The target was a bacterial beta-hydroxyacyl-ACP dehydratase, an enzyme of fatty acid synthesis. Its site comprised an exposed strand edge, a neighboring helix and nearby loops.

Target sequence: MRWFLIDKFIEIQKGKYAKAIRNITLGEDHLHDHFPTFPVMPNSLIIESLAQTAGILAGYSEDFEQNVILSKITKAVFHRMARPGDQLLLEARIVDLRDEGAWLDASATVDGEMLAEASLMFVHWRGELPSGRPLSNFVFNEEFVSFFWANLAPPSIKEKKNSPSAR

Starting 79-residue minibinder: GEPVVIEFDMDIDIEQDPDTGEPRLVIKIKSKAKKLDPETVEEFIQLARVAVSRNNLDVPDADININGKKYFLDLAKPR

Predicted structure:
């Protein structure tokens, strides 16, 4: 995953709920001079922030052993625009988690006011890409999982990972 | 101004081209807006591009249907 639109998780509970933050800055554009198609926080990037929050919750709820593929967005509503200087509070809740996939509700708020909300459906992907090629950039590969534990995971679950079976 | 509320549903499916057998994405977007001005259409196309890129399915292109009107997205080239 090359485009993270989540700065960190504040909370993530398997099978239940996640809360994450995303800070919007002009410096992002400055640091990534190669983004001519990404003006200041379009609705598409807000929905991607929600999809990443929800998808990682769904993936973490299965110990990242199931790849989740975004297959449906329903009831997506954008109430206002996000601007440089805003901090998005991103929340996702598992509505239904099954062997074949997951349904989640997600929302973004800024200063306690609703900015966006959507219901998201992910399907669990097993096997090869539709082209017949092996999966080369799968959602939860070893690189992603290492990055998640190092950078995105809240302290509360880092302690649990390090506890009782290993030192 | 007045707040802008944008509402939509999106479905992302994979189909096989009936002539070539190659996989491609079919994206259906439904919005309550009766008329879609060019800026709103571009926003929906960008929403589709980002959602597809997120899935990283290694598919070369996508058909996009927005309120029944067809558009084409070449995923092999940046916008």
């Amino acid at each position: 995953m090359r485009w993270f639109l989540i700065d960190k998780f504040i909370e993530i509970q398997k099978g239940k709920y996640a809360k994450a933050i995303r800070n919007i800055t002009l410096g992002e554009d400055h640091l990534h001079d190669h983004f001519p198609t990404f003006p200041v926080m379009p609705n598409s990037l807000i929905i991607e922030s929600l999809a990443q929050t929800a998808g990682i919750l769904a993936g973490y709820s299965e110990d990242f052993e199931q790849n989740v593929i975004l297959s449906k967005i329903t009831k997506a509503v954008f109430h206002r625009m996000a601007r440089p200087g805003d901090q998005l509070l991103l929340e996702a809740r598992i509505v239904d988690l099954r062997d074949e996939g997951a349904w989640l509700d997600a929302s973004a708020t800024v200063d306690g006011e609703m900015l966006a909300e959507a219901s998201l459906m992910f399907v669990h992907w097993r096997g090869e890409l539709p082209s017949g090629r092996p999966l080369s950039n799968f959602v939860f590969n070893e690189e992603f999982v290492s990055f998640f534990w190092a950078n995105l995971a809240p302290p509360s679950i880092k302690e649990k990972k390090n506890s009782p079976s290993a030192r | 101004g007045e707040p802008v509320v944008i509402e939509f549903d999106m479905d992302i499916d994979i189909e096989q081209d009936p002539d070539t057998g190659e996989p491609r994405l079919v994206i259906k977007i439904k919005s309550k807006a009766k008329k879609l001005d060019p800026e709103t259409v571009e926003e929906f196309i960008q929403l589709a591009r980002v959602a597809v890129s997120r899935n990283n399915l290694d598919v070369p292109d996508a058909d996009i249907n927005i309120n029944g009107k067809k558009y084409f997205l070449d995923l092999a080239k940046p916008r």

Every structure and effect described here came from computational prediction, and none was checked by experiment.

At the start, the binder's first two strands paired with the target's backbone between Ser71 and Phe78, while its helix lay against target residues including Ser44, Ile47 and Glu48. Each trial mutated the binder and was compared with the baseline, the best design up to that point.

Trial 1 combined Ile12 to Arg, Pro23 to Met, Gln46 to Glu and Arg54 to Met. The predicted effect was strongly negative. No reliable bound arrangement emerged, so new contacts could not be read. Ile12 had paired with target Ser71 and rested against Leu70, and a charge in that nonpolar setting was one plausible cause.

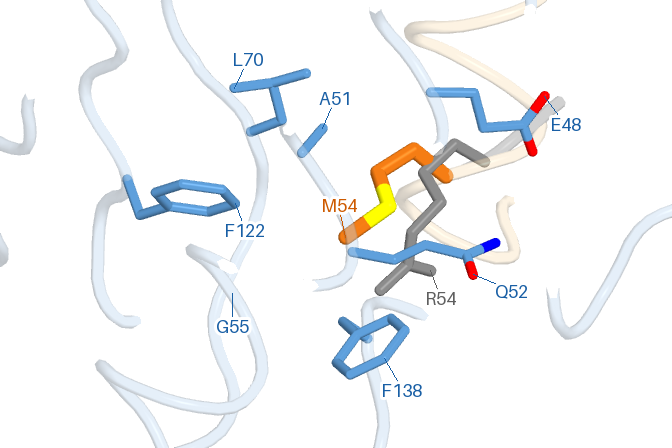
Arg54 to Met near target Glu48, Ala51 and Gln52, with the old side chain gray, the new one orange and target residues blue. Here and below, any dashes link polar atoms that lie close in one sampled model; the text goes by what most predictions agree on, which may be fewer bonds.

Trial 2 made Gln16 to Glu and Asp58 to Asn, with a positive predicted effect. Gln16 had lacked a steady partner, whereas Glu16 lay against target Leu129 and hydrogen-bonded to Ser131 and its backbone. Asn58 gave up a salt bridge to target Arg133, which now hydrogen-bonded to the backbone of binder Gly21. The new loop contacts probably outweighed the lost bridge. Both mutations entered the baseline.

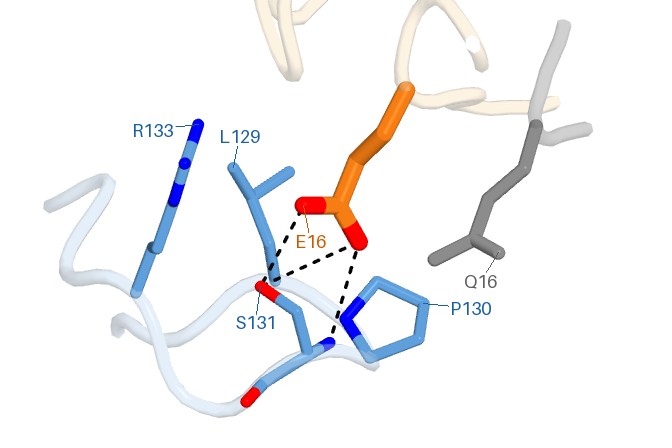
Gln16 to Glu beside target Leu129, Pro130, Ser131 and Arg133.

For Phe8 to Met and Leu47 to Lys, in trial 3, the predicted effect was sharply negative. Phe8 had nestled against target Ile73, Ala76 and Phe78, and Leu47 against target Ser44 and Ile47. The mutant could not be placed with confidence. Removing the ring and adding a charge may both have disrupted nonpolar packing.

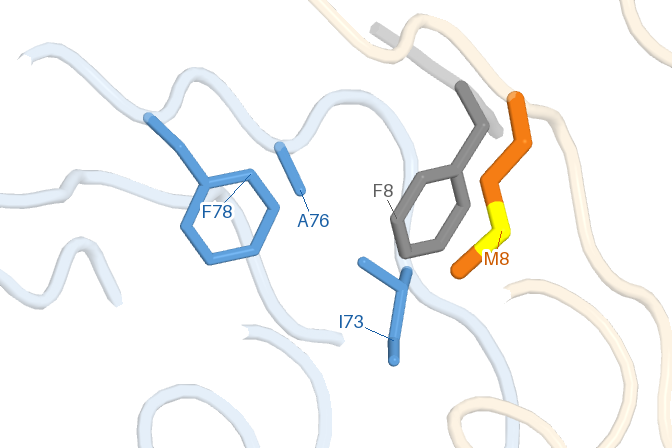
Phe8 to Met with target Ile73, Ala76 and Phe78.

Trial 4 paired Pro3 to Tyr with Asn58 to Pro, and the predicted effect was neutral. Like the proline before it, Tyr3 only grazed the target near His79. Pro58 sat more firmly on target Leu135, but binder Val59 lost that same partner, perhaps an even trade. Neither mutation was kept.

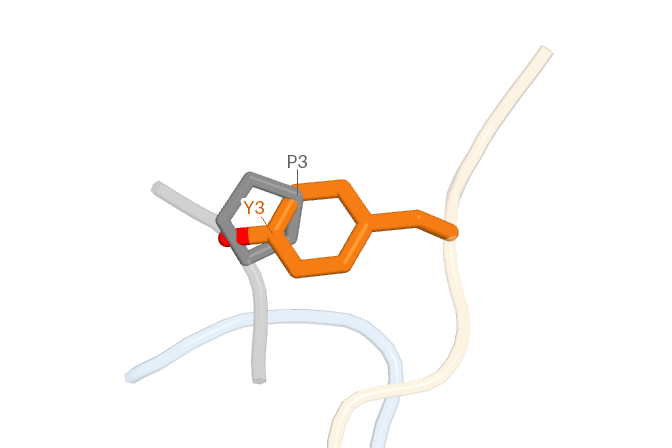
Pro3 to Tyr, with the old binder overlaid on the new pose and no target residue close enough to draw.

Glu43 to Asp and Val50 to Leu gave a negative predicted effect in trial 5. The shorter Asp43 lost the hydrogen bond to target Asn43. Leu50 added target Leu45 to its helix contacts, but binder Ile6 and Phe8 both lost their hold on target Phe78. Extra bulk on the helix may have disturbed the nearby strand pairing.

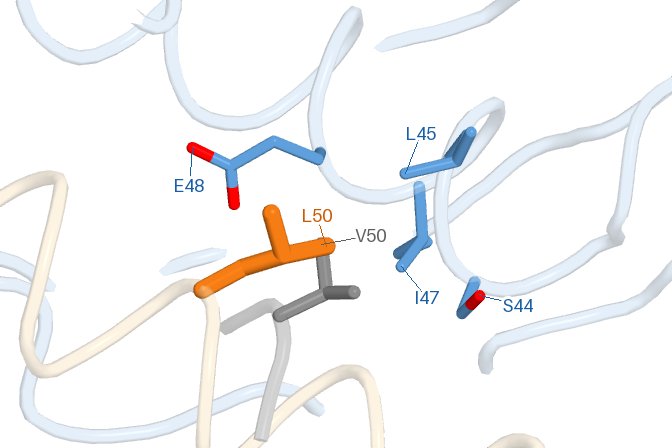
Val50 to Leu against target Ser44, Leu45, Ile47 and Glu48.

Trial 6 introduced Asp9 to Ala and Arg54 to Val. Here the predicted effect was positive. Ala9 gave up a hydrogen bond to the backbone of target Lys75. Val54 exchanged arginine's salt bridge with target Glu48 and hydrogen bond to Arg2's backbone for packing on Ala51. Meanwhile, binder Phe8 reached target Ile47. Smaller side chains may have allowed a closer nonpolar fit, though neither was tested alone. Both were carried forward.

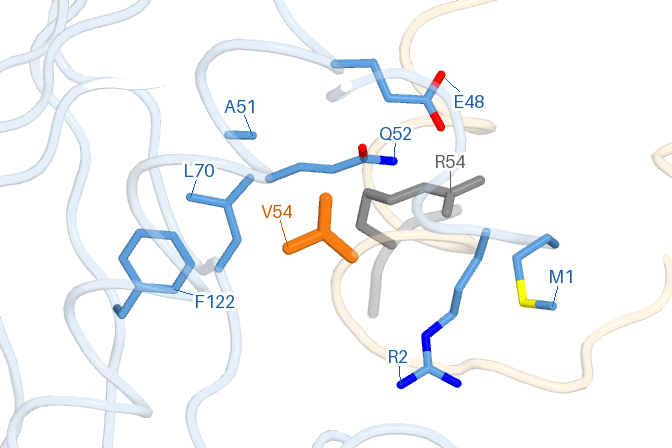
Arg54 to Val near target Glu48, Ala51, Gln52 and Leu70.

In trial 7, Gly21 to Val, Gln46 to Lys, Val50 to Arg and Asn55 to Lys together had a negative predicted effect. Arg50 gained a salt bridge to target Glu48, and Lys46 stayed peripheral. However, Val21 lost the hydrogen bond to target Arg133, Lys55 lost one to target Asn137, and binder Asn56 let go of target Phe138 and Val139. The new bridge apparently could not compensate for these loop losses.

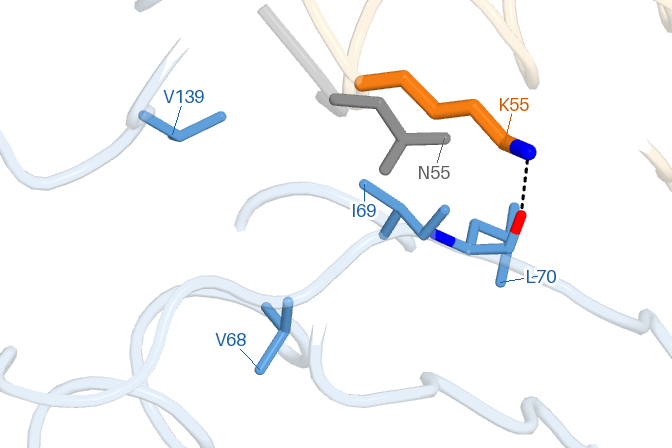
Asn55 to Lys beside target Val68, Ile69, Leu70 and Val139.

Trial 8 tested Pro3 to Tyr with Thr40 to Arg, and the predicted effect was negligible. Tyr3 now rested on target His79 and Arg80, while position 40 had no steady partner before or after. Extra contact at this rim seemed to count for little, and the baseline stood.

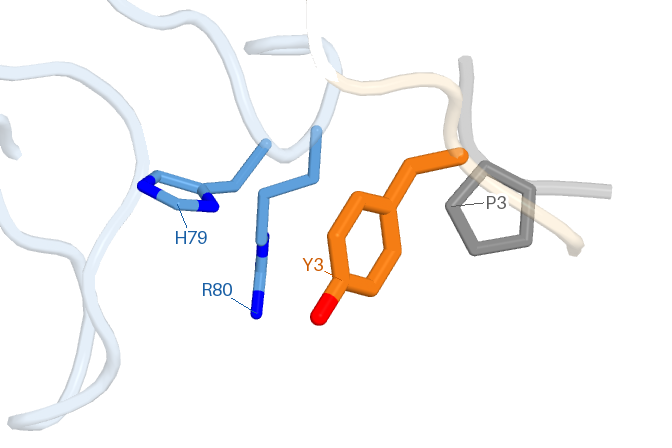
Pro3 to Tyr next to target His79 and Arg80.

Trial 9 made Glu7 to Asp and Phe8 to Leu, for a strongly negative predicted effect. Asp7 no longer reached target Lys75 or Val77. Leu8 kept target Ile73 but lost Ile47, Phe78 and the backbone pairing with Ala76. The first strand slid, bringing binder Val4 opposite target Phe78. Together with trial 3, this suggested that the patch favored an aromatic ring over an aliphatic chain.

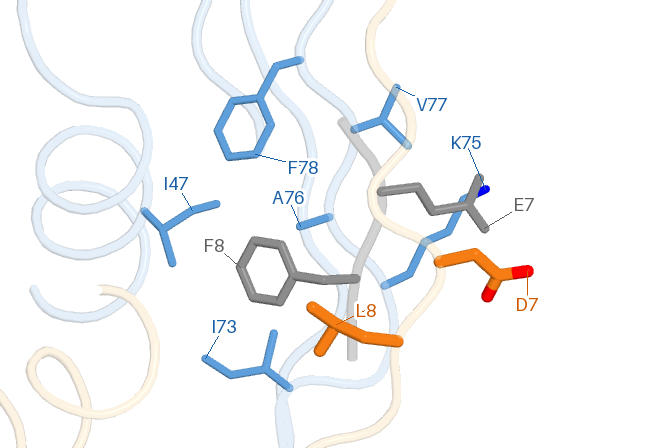
Phe8 to Leu and Glu7 to Asp near target Ile47, Ile73, Lys75, Ala76, Val77 and Phe78.

Ile14 to Leu, Pro23 to Glu, Glu39 to Asn and Gln46 to Glu made up trial 10. Their predicted effect was large and negative. Leu14 still met target Leu135, and positions 39 and 46 stayed largely out of contact. Glu23 bonded to target Ser131 and Arg133, but the binder shifted and its Glu16 came off target Leu129 and Pro130. The two glutamates may have competed for one loop.

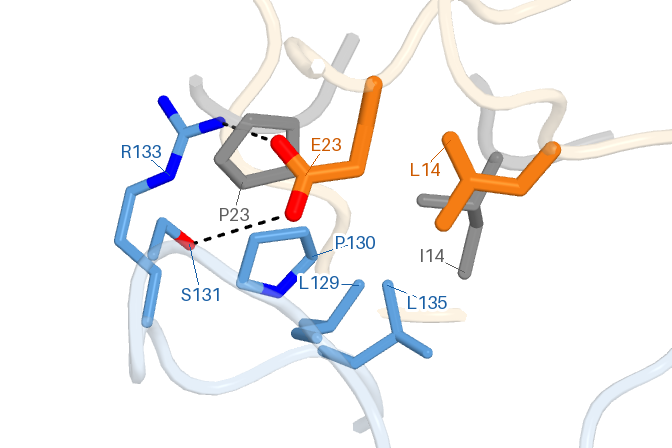
Pro23 to Glu and Ile14 to Leu by target Leu129, Ser131, Arg133 and Leu135.

Trial 11 joined Pro3 to Tyr with Ser53 to Arg, and the predicted effect was negative. Tyr3 again met target His79 and Arg80. Arg53 replaced serine's hydrogen bonds to target Arg2 and Glu48 with packing on Trp3 and a salt bridge to Glu48. Binder Arg79 lost target Ser44 and Leu45, so the new arginine may have displaced it.

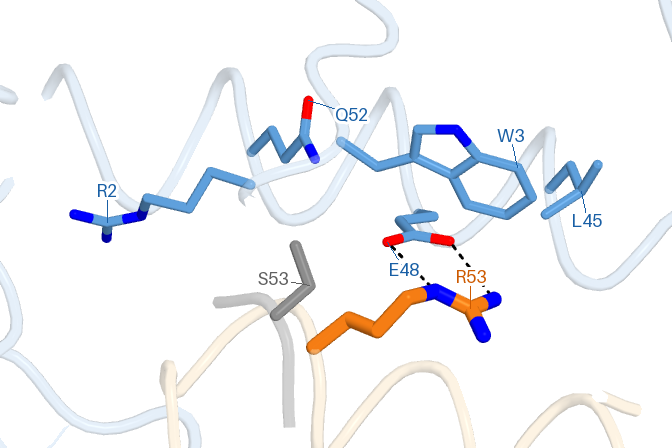
Ser53 to Arg among target Arg2, Trp3, Leu45 and Glu48.

Trial 12 brought Val50 to Thr, Asn55 to His, Leu57 to Ala and Arg79 to Tyr. The predicted effect was heavily negative. His55 abandoned target Ile69 and Leu70 for Ala51, Gln52 and Phe122. Thr50 lost target Ile47, and Tyr79 retained none of arginine's contacts, including its salt bridge to target Glu48. Ala57 gained packing around target Trp125 and Leu135, apparently too little to offset these losses.

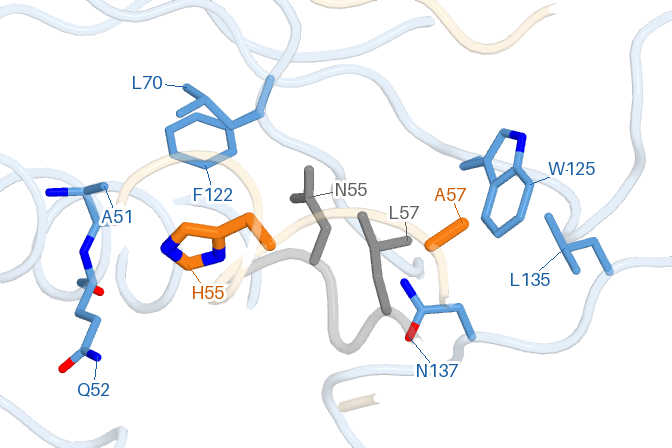
Asn55 to His and Leu57 to Ala near target Ala51, Gln52, Leu70, Trp125 and Leu135.

With Glu16 to Asp, Arg49 to Lys, Asn55 to Ala and Asn56 to Tyr, trial 13 had a strongly negative predicted effect. Asp16 lost the target's Leu129 to Ser131 segment, probably for lack of reach, and Ala55 lost all steady contact. Tyr56 moved its hydrogen bond from the backbone of target Phe138 to that of Leu70. Position 49 remained outside the interface.

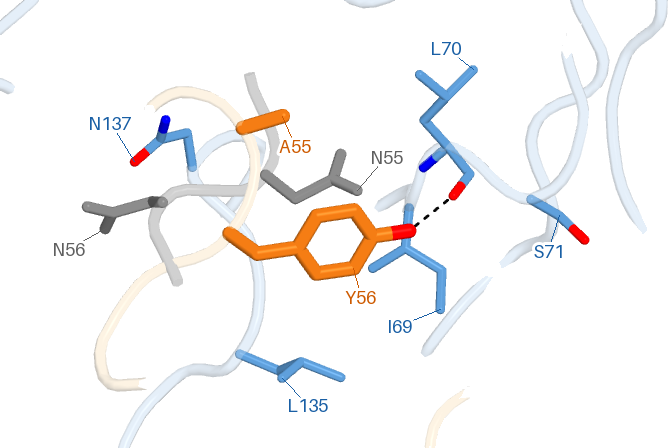
Asn56 to Tyr and Asn55 to Ala near target Ile69, Leu70, Leu135 and Asn137, with the old binder overlaid on the new pose.

Trial 14 combined Gly1 to Ser, Ile6 to Leu, Ser53 to Arg and Asn58 to Pro. The predicted effect was positive. The binder shifted, so that Leu6 paired with target Ala76 and packed on Phe78, while binder Val4 took over the backbone pairing with Phe78. Arg53 again engaged target Trp3 and Glu48, Pro58 gained target Phe138, and Ser1 only brushed target His79. Arg53, Pro58 and a similar strand slide had each appeared earlier without a gain, so the benefit probably depended on context. All four mutations joined the baseline.

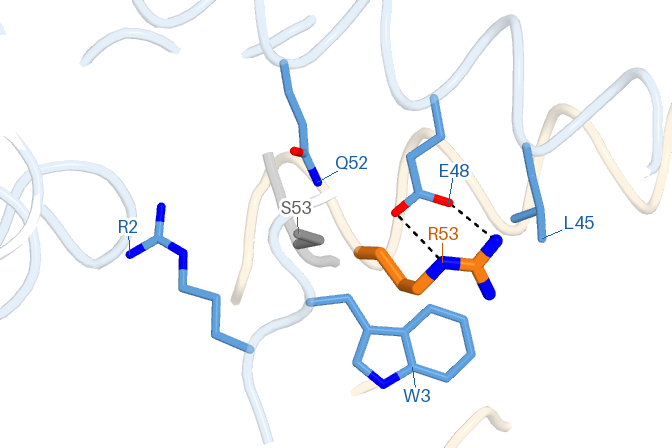
Ser53 to Arg near target Trp3, Glu48 and Gln52.

In trial 15, Glu2 to Pro and Asp37 to Ser had essentially no predicted effect. Position 2 lost only a glancing contact with target Phe78, and position 37 had no steady partner either way. Binder Arg53 left target Trp3 at no evident cost. The baseline was unchanged.

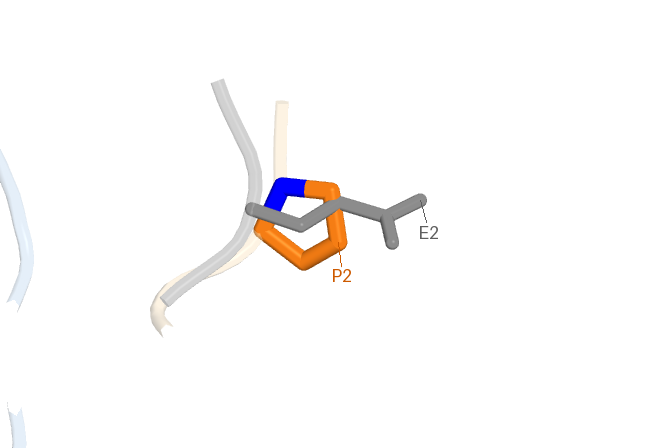
Glu2 to Pro, with no target residue near enough to be drawn.

The best design was that of trial 14, with a confidently modelled interface and a large predicted improvement over the start. It carried Gly1 to Ser, Ile6 to Leu, Asp9 to Ala, Gln16 to Glu, Ser53 to Arg, Arg54 to Val and Asp58 to Pro.

Final sequence: SEPVVLEFAMDIDIEEDPDTGEPRLVIKIKSKAKKLDPETVEEFIQLARVAVRVNNLPVPDADININGKKYFLDLAKPR

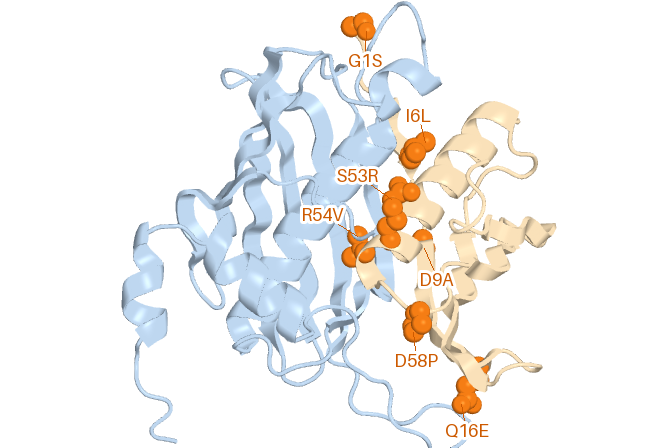
The whole final complex, with the target pale blue, the binder pale orange and side chains that differ from the start as orange spheres.

Since mutations always came in groups, preferences at single positions remained inferences. The predictions favored backbone pairing of binder Val4, Leu6, Met10 and Ile12 along the target's strand edge, with nonpolar side chains and an aromatic Phe8 against target Ile73 and Ala76. On the binder's helix, they favored nonpolar Leu47, compact valines at 50 and 54, and Asn55 bonded to the backbone of target Leu70. Arg53 suited target Glu48 only in the right company. The target's loops were best met by Glu16 at Ser131 and Arg133, supported by Gly21 and Pro23, and by Asn56 and Pro58 at Phe138.

The predictions disfavored designs that put charge at binder positions 12, 47 or 50, removed the ring at 8, shortened Glu16, added a second acid at 23 or replaced Asn55. A new salt bridge did not rescue a design that gave up established packing and backbone hydrogen bonds.